# Mutations in an antibody Fv against Frizzled-3

The target was the FZ domain of human Frizzled-3, a Wnt receptor. Its site consisted mostly of loops, mixing hydrophobic and charged side chains.

Target sequence: HSLFSCEPITLRMCQDLPYNTTFMPNLLNHYDQQTAALAMEPFHPMVNLDCSRDFRPFLCALYAPICMEYGRVTLPCRRLCQRAYSECSKLMEMFGVPWPEDMECSRFPDCDEP

Starting Fv: VH: QVQLQESGPGLVKPSETLSLTCTVSGFSMKNTLFHWVRQAPGKGLEWLGVINSAGRYEYNTPFTSRLTISVDTSKNQFSLKLSSVTAADTAVYYCARDRMREFDHWGQGTLVTVSS VL: EIVLTQSPDFQSVTPKEKVTITCRASQSIGQMLHWYQQKPDQSPKLLIKHATALESGIPSRFSGSGSGTDFTLTINSLEAEDAATYYCQQFSNFRYTFGQGTKLEIK

This is the structural model for those sequences.
């Protein structure tokens, strides 16, 4: 069976995106959206309290990435990650939620355009 | 400590099936992609294919008819079978772990020679 | 299929010189390209991530640039230990590919 497949986004946190289909396994290698949803649960307070306007877009770029032709990958850019981290890190500490290693901002490409 | 180690016969006869196993330790196989890459003597790296812990896979196009990659999470292993081998399949075979599209850990490689 | 073509295939180099290796993709891959270094009898080692980002522990004399189809790896003051084969690798889709390699030898 093919490793990647496109499917409609069912992750509640990622419903209001400019796109409505994602691929699994996602960029964090969760093999279905149910698994991704469980992994996203610790981040709900940061999204609900809106510590950063960039936090939900950053998470959804990884957990529900846009499904493009031929399985092409789009990663969030480093500056987006850095803003999400810097603006939400204190709230994450309050909730005992560590920033995952796989989300380390050094893993992401430069932001090409201002 | 993350480790990957290839194992299997170093000598395979032409037309038979090459079979290798990669044993992983120090991490969970969940949320991880596993690759086979080979390198013929004096040649470059050639990607063979990838599998996840749920058994979903992709193979490099020239190998789709001969290659089978499988996973056994209960044994912390994934494996490679390449059927109908010829001398052109003589190579060092590497297994590698993929996190966030980075091959961050490789096995040491195992030489498989296809010879009568 | 995305084909990566490296240039040159082989280069004999003098220590302390600047070395430039190129990788061209057959179609645009954004910055979805890594560079690996492989020394004799060793497994490949990740060197540059996403075309430009240095992996932890890699000397600052290494740098990468490019986006789209044209990519460059630069070694700004070659050291003897840099004699190795260098590979670019694309990951813009789930069918990963490597360039054919560039071998650097010390003169």
């Amino acid at each position: 069976h093919s490793l990647f497949s496109c499917e409609p986004i069912t992750l509640r946190m990622c419903q209001d995106l400019p796109y409505n289909t994602t691929f699994m396994p996602n960029l964090l290698n969760h093999y279905d959206q149910q698994t991704a949803a469980l992994a996203m649960e610790p981040f709900h307070p940061m999204v609900n309290l809106d510590c950063s306007r960039d936090f939900r877009p950053f998470l959804c770029a990884l957990y529900a990435p846009i499904c493009m032709e031929y399985g092409r990958v789009t990663l969030p850019c480093r500056r987006l990650c850095q803003r999400a981290y810097s603006e939400c890190s204190k709230l994450m500490e309050m909730f005992g939620v560590p920033w995952p290693e796989d989300m380390e901002c050094s893993r992401f490409p430069d932001c090409d355009e201002p | 400590q993350v480790q990957l180690q290839e194992s299997g016969p170093g000598l395979v006869k032409p037309s038979e099936t090459l079979s290798l196993t990669c044993t992983v330790s120090g991490f969970s196989m969940k949320n991880t992609l596993f690759h086979w890459v080979r390198q013929a003597p004096g040649k470059g790296l050639e990607w063979l294919g990838v599998i996840n812990s749920a058994g979903r896979y992709e193979y490099n196009t020239p190998f789709t008819s001969r290659l089978t990659i499988s996973v056994d999470t209960s044994k912390n292993q994934f494996s490679l079978k390449l059927s109908s081998v010829t001398a052109a399949d003589t190579a060092v075979y590497y297994c590698a772990r993929d996190r966030m599209r980075e091959f961050d850990h490789w096995g040491q490689g195992t030489l498989v020679t296809v010879s009568s | 299929e995305i084909v990566l073509t490296q240039s040159p295939d082989f280069q004999s180099v003098t220590p302390k010189e600047k070395v430039t290796i190129t990788c061209r993709a057959s179609q645009s891959i954004g910055q979805m390209l890594h560079w690996y270094q492989q020394k004799p009898d060793q497994s490949p080692k990740l060197l540059i991530k996403h075309a430009t980002a240095l992996e932890s522990g890699i000397p600052s004399r290494f740098s990468g640039s490019g986006s789209g189809t044209d990519f460059t790896l630069t070694i700004n003051s070659l050291e003897a230990e840099d004699a190795a084969t260098y590979y670019c690798q694309q990951f813009s889709n789930f069918r990963y590919t490597f360039g054919q390699g560039t071998k650097l030898e010390i003169k």

All structures and binding effects described here were computed rather than measured. Numbering is sequential along each chain. Binder residues carry the label VH or VL, and unlabelled residues belong to the target.

## VL I29V and Q31Y

Our calculations indicated that this pair favored complex formation, and it became the running best. VL 29 only grazed R72 with either side chain. At VL 31, glutamine had hardly reached the target, whereas tyrosine lay against P109 and hydrogen-bonded to D112. Aromatic rings suit proline, making tyrosine the likelier contributor, though neither mutation was tested alone.

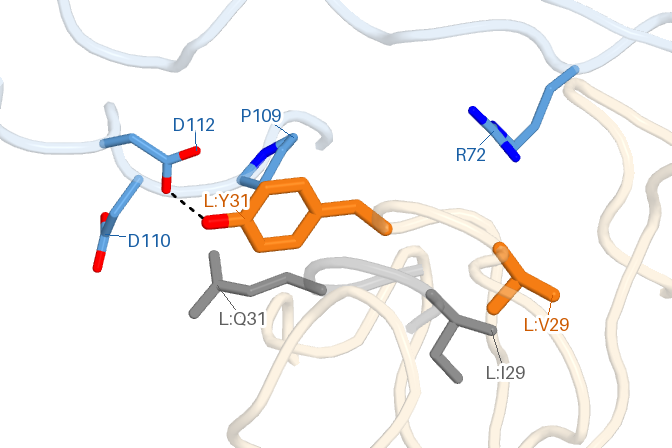
VL Q31Y and I29V are shown near R72, P109, D110 and D112, with old side chains gray, new ones orange and target residues blue. These views use one predicted model apiece and draw its polar contacts as dashes; the text follows the consensus of the predictions, so the two can differ.

## VH N52M and R99Q

This mutant was predicted to bind about as well as the running best and was not kept. Methionine extended the L3 contact to P25 and Y31, while glutamine gave up the salt bridge to D102. Gain and loss may have cancelled.

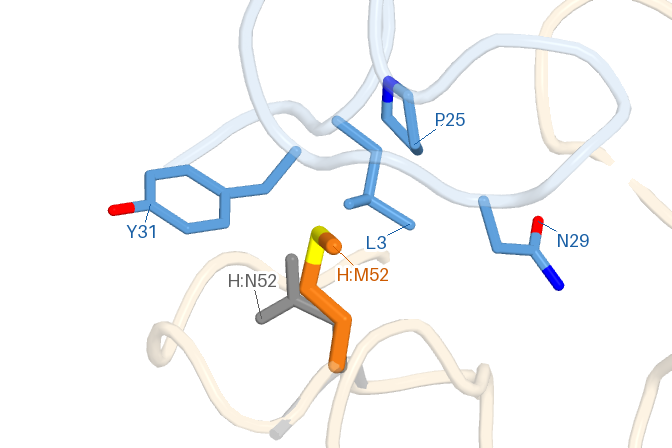
VH N52M is shown with target L3, P25, N29 and Y31.

## VH R56T

Relative to the running best, VH R56T probably weakened predicted binding and was dropped. Threonine touched H1 and L3 but lacked arginine's hydrogen bond to the S2 backbone, perhaps being too short. Neighboring VH Y57 also lost its backbone bond to H1.

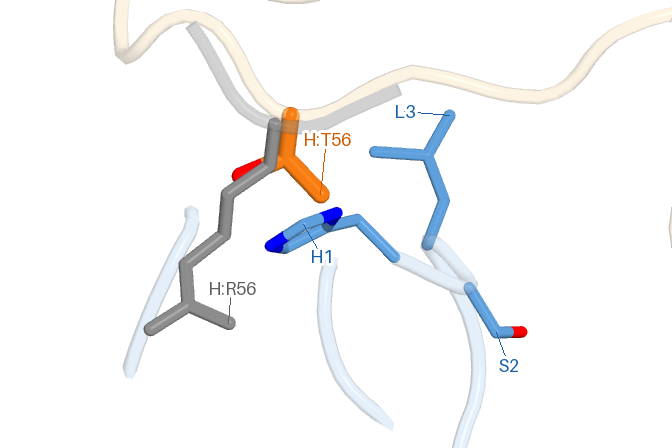
VH R56T is shown with target H1, S2 and L3.

## VL N93L

Our calculations indicated that VL N93L was neutral, so the running best stood. Leucine exchanged a backbone bond to Y70 for one to G71 and nestled against F4, F23 and V73. VL F94 lost contact with F4, possibly offsetting that hydrophobic gain.

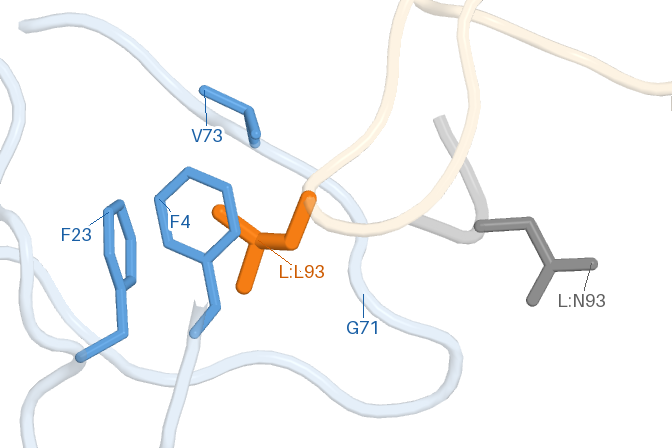
VL N93L is shown with target F4, F23, G71 and V73, the old binder overlaid on the new pose.

## VH M100N with VL G30W and A53D

This mutant was predicted to bind far worse than the running best and was discarded. VH M100 had rested against D102, R107 and F108; asparagine instead bonded to N29, and the pose shifted. The VL positions, previously marginal, gained tryptophan contacts with L75 and P109 and an aspartate salt bridge to R107. Losing a hydrophobic anchor was a plausible but unisolated cause.

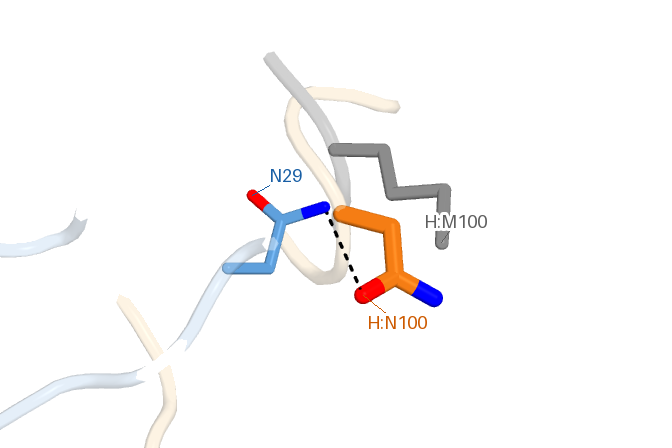
VH M100N is shown with target N29, the old binder overlaid on the new pose.

## VH A54V with VL M32W and N93V

Relative to the running best, these mutations probably disfavored the modelled complex and were left behind. VH 54 stayed against target Y31, and tryptophan expanded a V73 contact to include L27 and L75. However, VL 93 lost its backbone bond to Y70, and VH bonds to H1 and S2 vanished, perhaps outweighing the added packing.

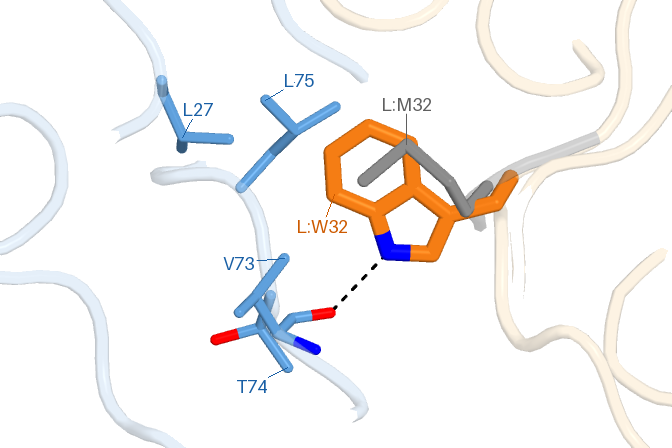
VL M32W is shown with target L27, V73, T74 and L75.

## VH E58K and R101F

Our calculations indicated no real change from the running best, which stayed. Lysine surrendered glutamate's hydrogen bonds to S2 and L3. Phenylalanine replaced arginine's bonds to P25, N26 and N29 with nonpolar contacts to F4, F23, L27 and V73, which may have compensated.

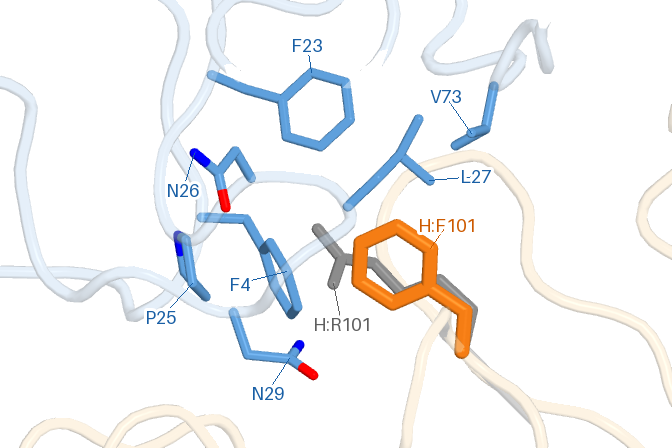
VH R101F is shown with target F4, F23, P25, N26, L27, N29 and V73.

## VL Y31H

The VL Y31H mutant was predicted to bind better and became the running best. Histidine kept a ring against P109 without the hydrogen bond to D112, suggesting that bond was dispensable. The contacts did not explain the improvement itself.

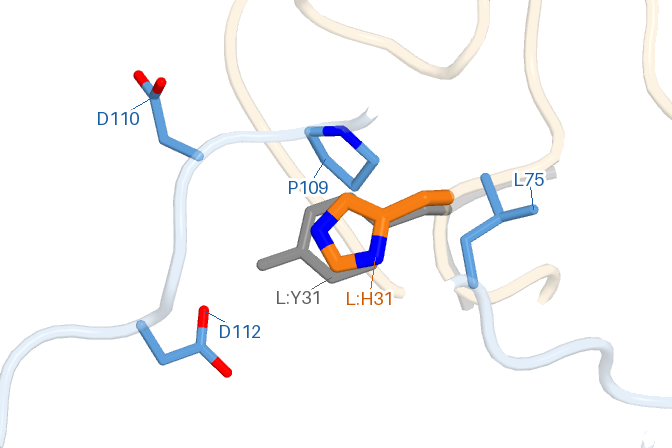
VL Y31H is shown with target L75, P109, D110 and D112.

## VL H31Y, T52N and F94N

Relative to the running best, this combination favored the modelled complex and was carried forward. The restored tyrosine met C111 as well as P109. At VL 52, threonine had only brushed P109, while asparagine pressed against P109 and D110 and bonded to the D110 backbone, a task suited to amides. VL 94 kept F4 but released C6 and F23. Since histidine had just beaten tyrosine, the other two mutations may have supplied the gain.

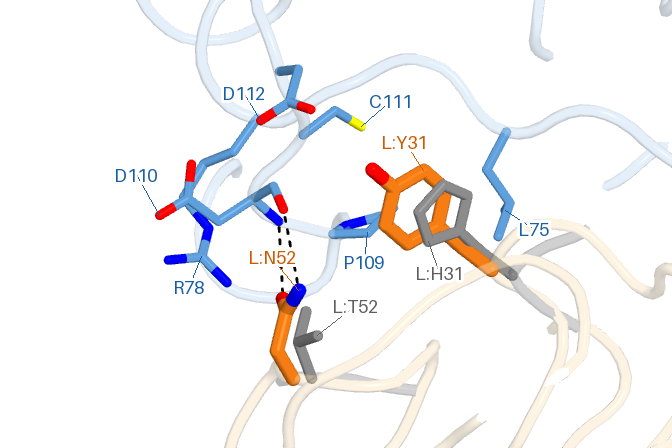
VL H31Y and T52N are shown with target L75, R78 and P109 through D112.

## VH N31S with VL H50Y

Our calculations indicated that this pair slightly disfavored binding, leaving the running best in place. VH 31 remained peripheral. Tyrosine retained histidine's contacts with L75 and P109 and added R107, but VH M100 lost F108, a possible source of the small cost.

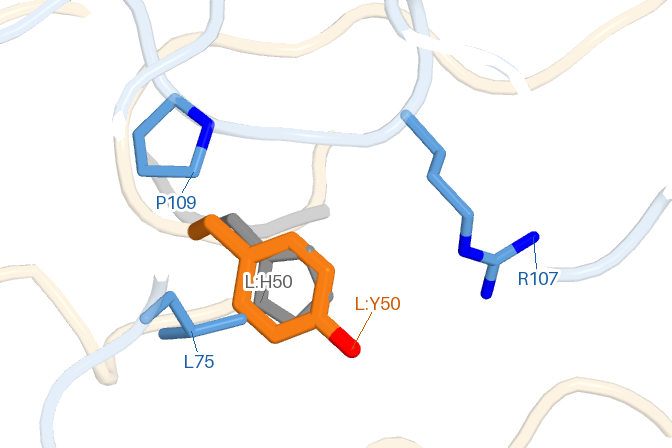
VL H50Y is shown with target L75, R107 and P109.

## VH A54M with VL N52H

This mutant was predicted to match the running best and was not adopted. Methionine lay against target Y31, as alanine had. Histidine lost the D110 backbone bond and scarcely reached P109, so that bond appeared nonessential, at least in this pairing.

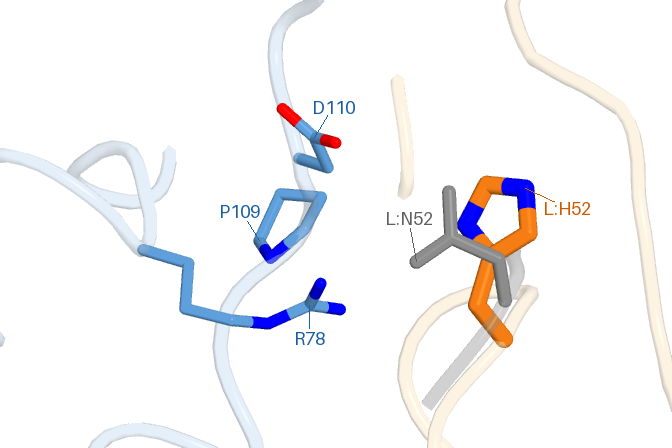
VL N52H is shown with target R78, P109 and D110.

## VL Y31K

Relative to the running best, VL Y31K seemed to leave predicted binding unaffected, so tyrosine stayed. Lysine kept P109, lost C111, bonded to the D110 backbone and formed a salt bridge with D112. Such polar gains may merely repay the cost of displacing water.

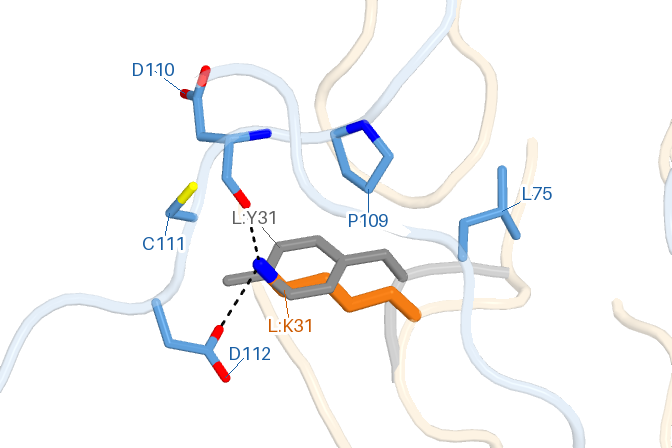
VL Y31K is shown with target L75 and P109 through D112.

## VH D98S with VL S28E and N93W

Our calculations indicated that this trio was neutral, and the running best was retained. VH 98 lost its backbone bond to N29, while glutamate made closer contact with R72. Tryptophan covered F23 and switched the backbone bond from Y70 to G71, as leucine had, again without net benefit.

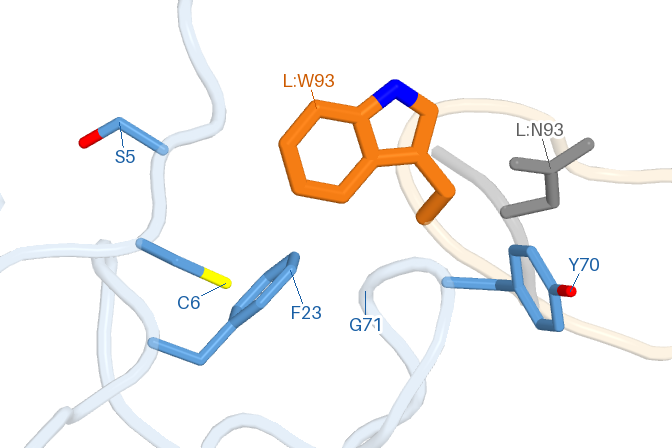
VL N93W is shown with target S5, C6, F23, Y70 and G71.

## VH M100Y with VL H50M and F91W

This mutant was predicted to bind far worse than the running best and was rejected. At VH 100, tyrosine kept L27 and L75 and reached L28, L62 and R107, but lost F108. VL 50 lost P109, while tryptophan spread beyond F4 and F23 to G71 through V73. The larger rings may have fitted poorly despite touching more, though no single mutation could be blamed.

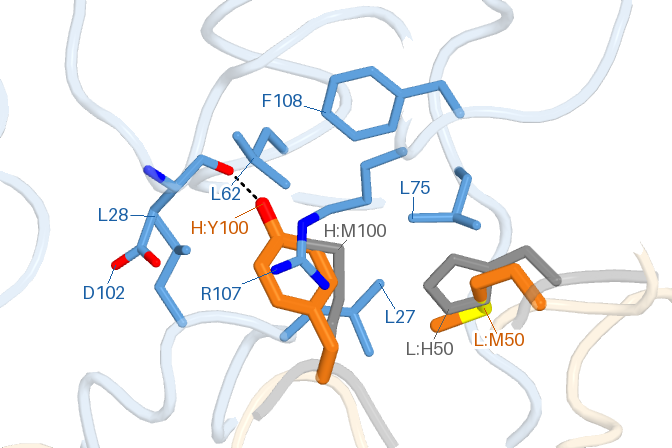
VH M100Y and VL H50M are shown with target L27, L28, L62, L75, D102, R107 and F108.

## VH E58R

Relative to the running best, VH E58R seemed neutral in the calculations and was not kept. Arginine stayed against F4 but lost the hydrogen bond to S2. As with lysine earlier, charge reversal appeared tolerated.

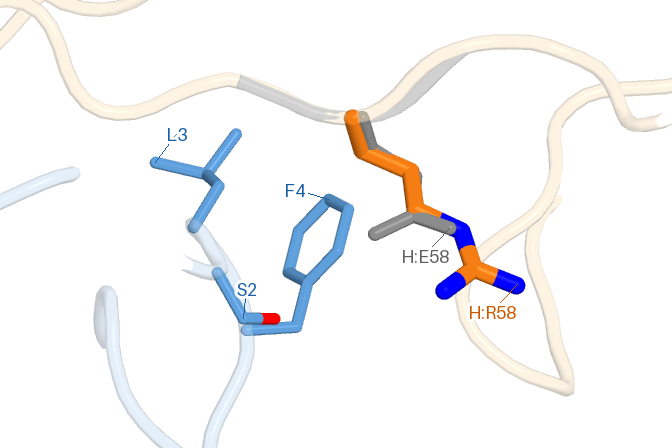
VH E58R is shown with target S2, L3 and F4.

## The final design

The overall best carried VL I29V, Q31Y, T52N and F94N, with VH unchanged. It was predicted to bind far better than the start, with a confidently modelled interface.

Final Fv: VH: QVQLQESGPGLVKPSETLSLTCTVSGFSMKNTLFHWVRQAPGKGLEWLGVINSAGRYEYNTPFTSRLTISVDTSKNQFSLKLSSVTAADTAVYYCARDRMREFDHWGQGTLVTVSS VL: EIVLTQSPDFQSVTPKEKVTITCRASQSVGYMLHWYQQKPDQSPKLLIKHANALESGIPSRFSGSGSGTDFTLTINSLEAEDAATYYCQQFSNNRYTFGQGTKLEIK

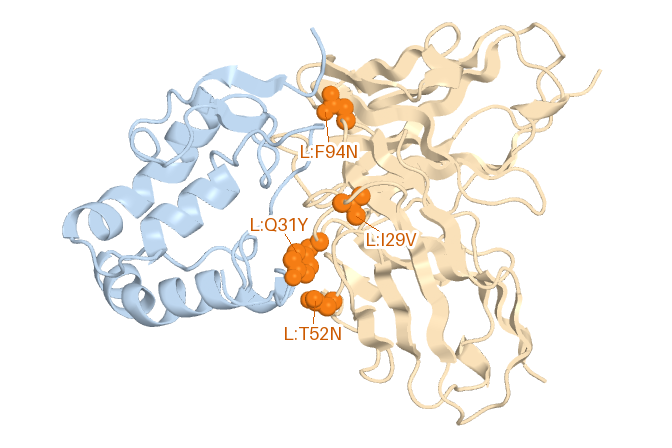
The whole final complex is shown with the target pale blue, the binder pale orange and side chains differing from the start as orange spheres.

## What the predictions favored

The predictions favored a side chain at VL 31 that covered P109: histidine beat tyrosine in one background, and lysine matched tyrosine in another. Asparagines at VL 52 and 94, facing D110 and F4, were favored as part of a combination.

The modelled interface also rested on flexible, hydrophobic VH M100 against L27, L75 and F108, on the rings of VL H50 near P109 and VL F91 near F4 and F23, and on VH R56 beside L3, where a long side chain was probably preferable.

The predictions argued most against replacing VH M100, which both large setbacks did alongside other mutations. Extra bulk at VL 93 or a positive charge at VH 58 brought no net gain, and added contacts alone were a poor guide to predicted binding.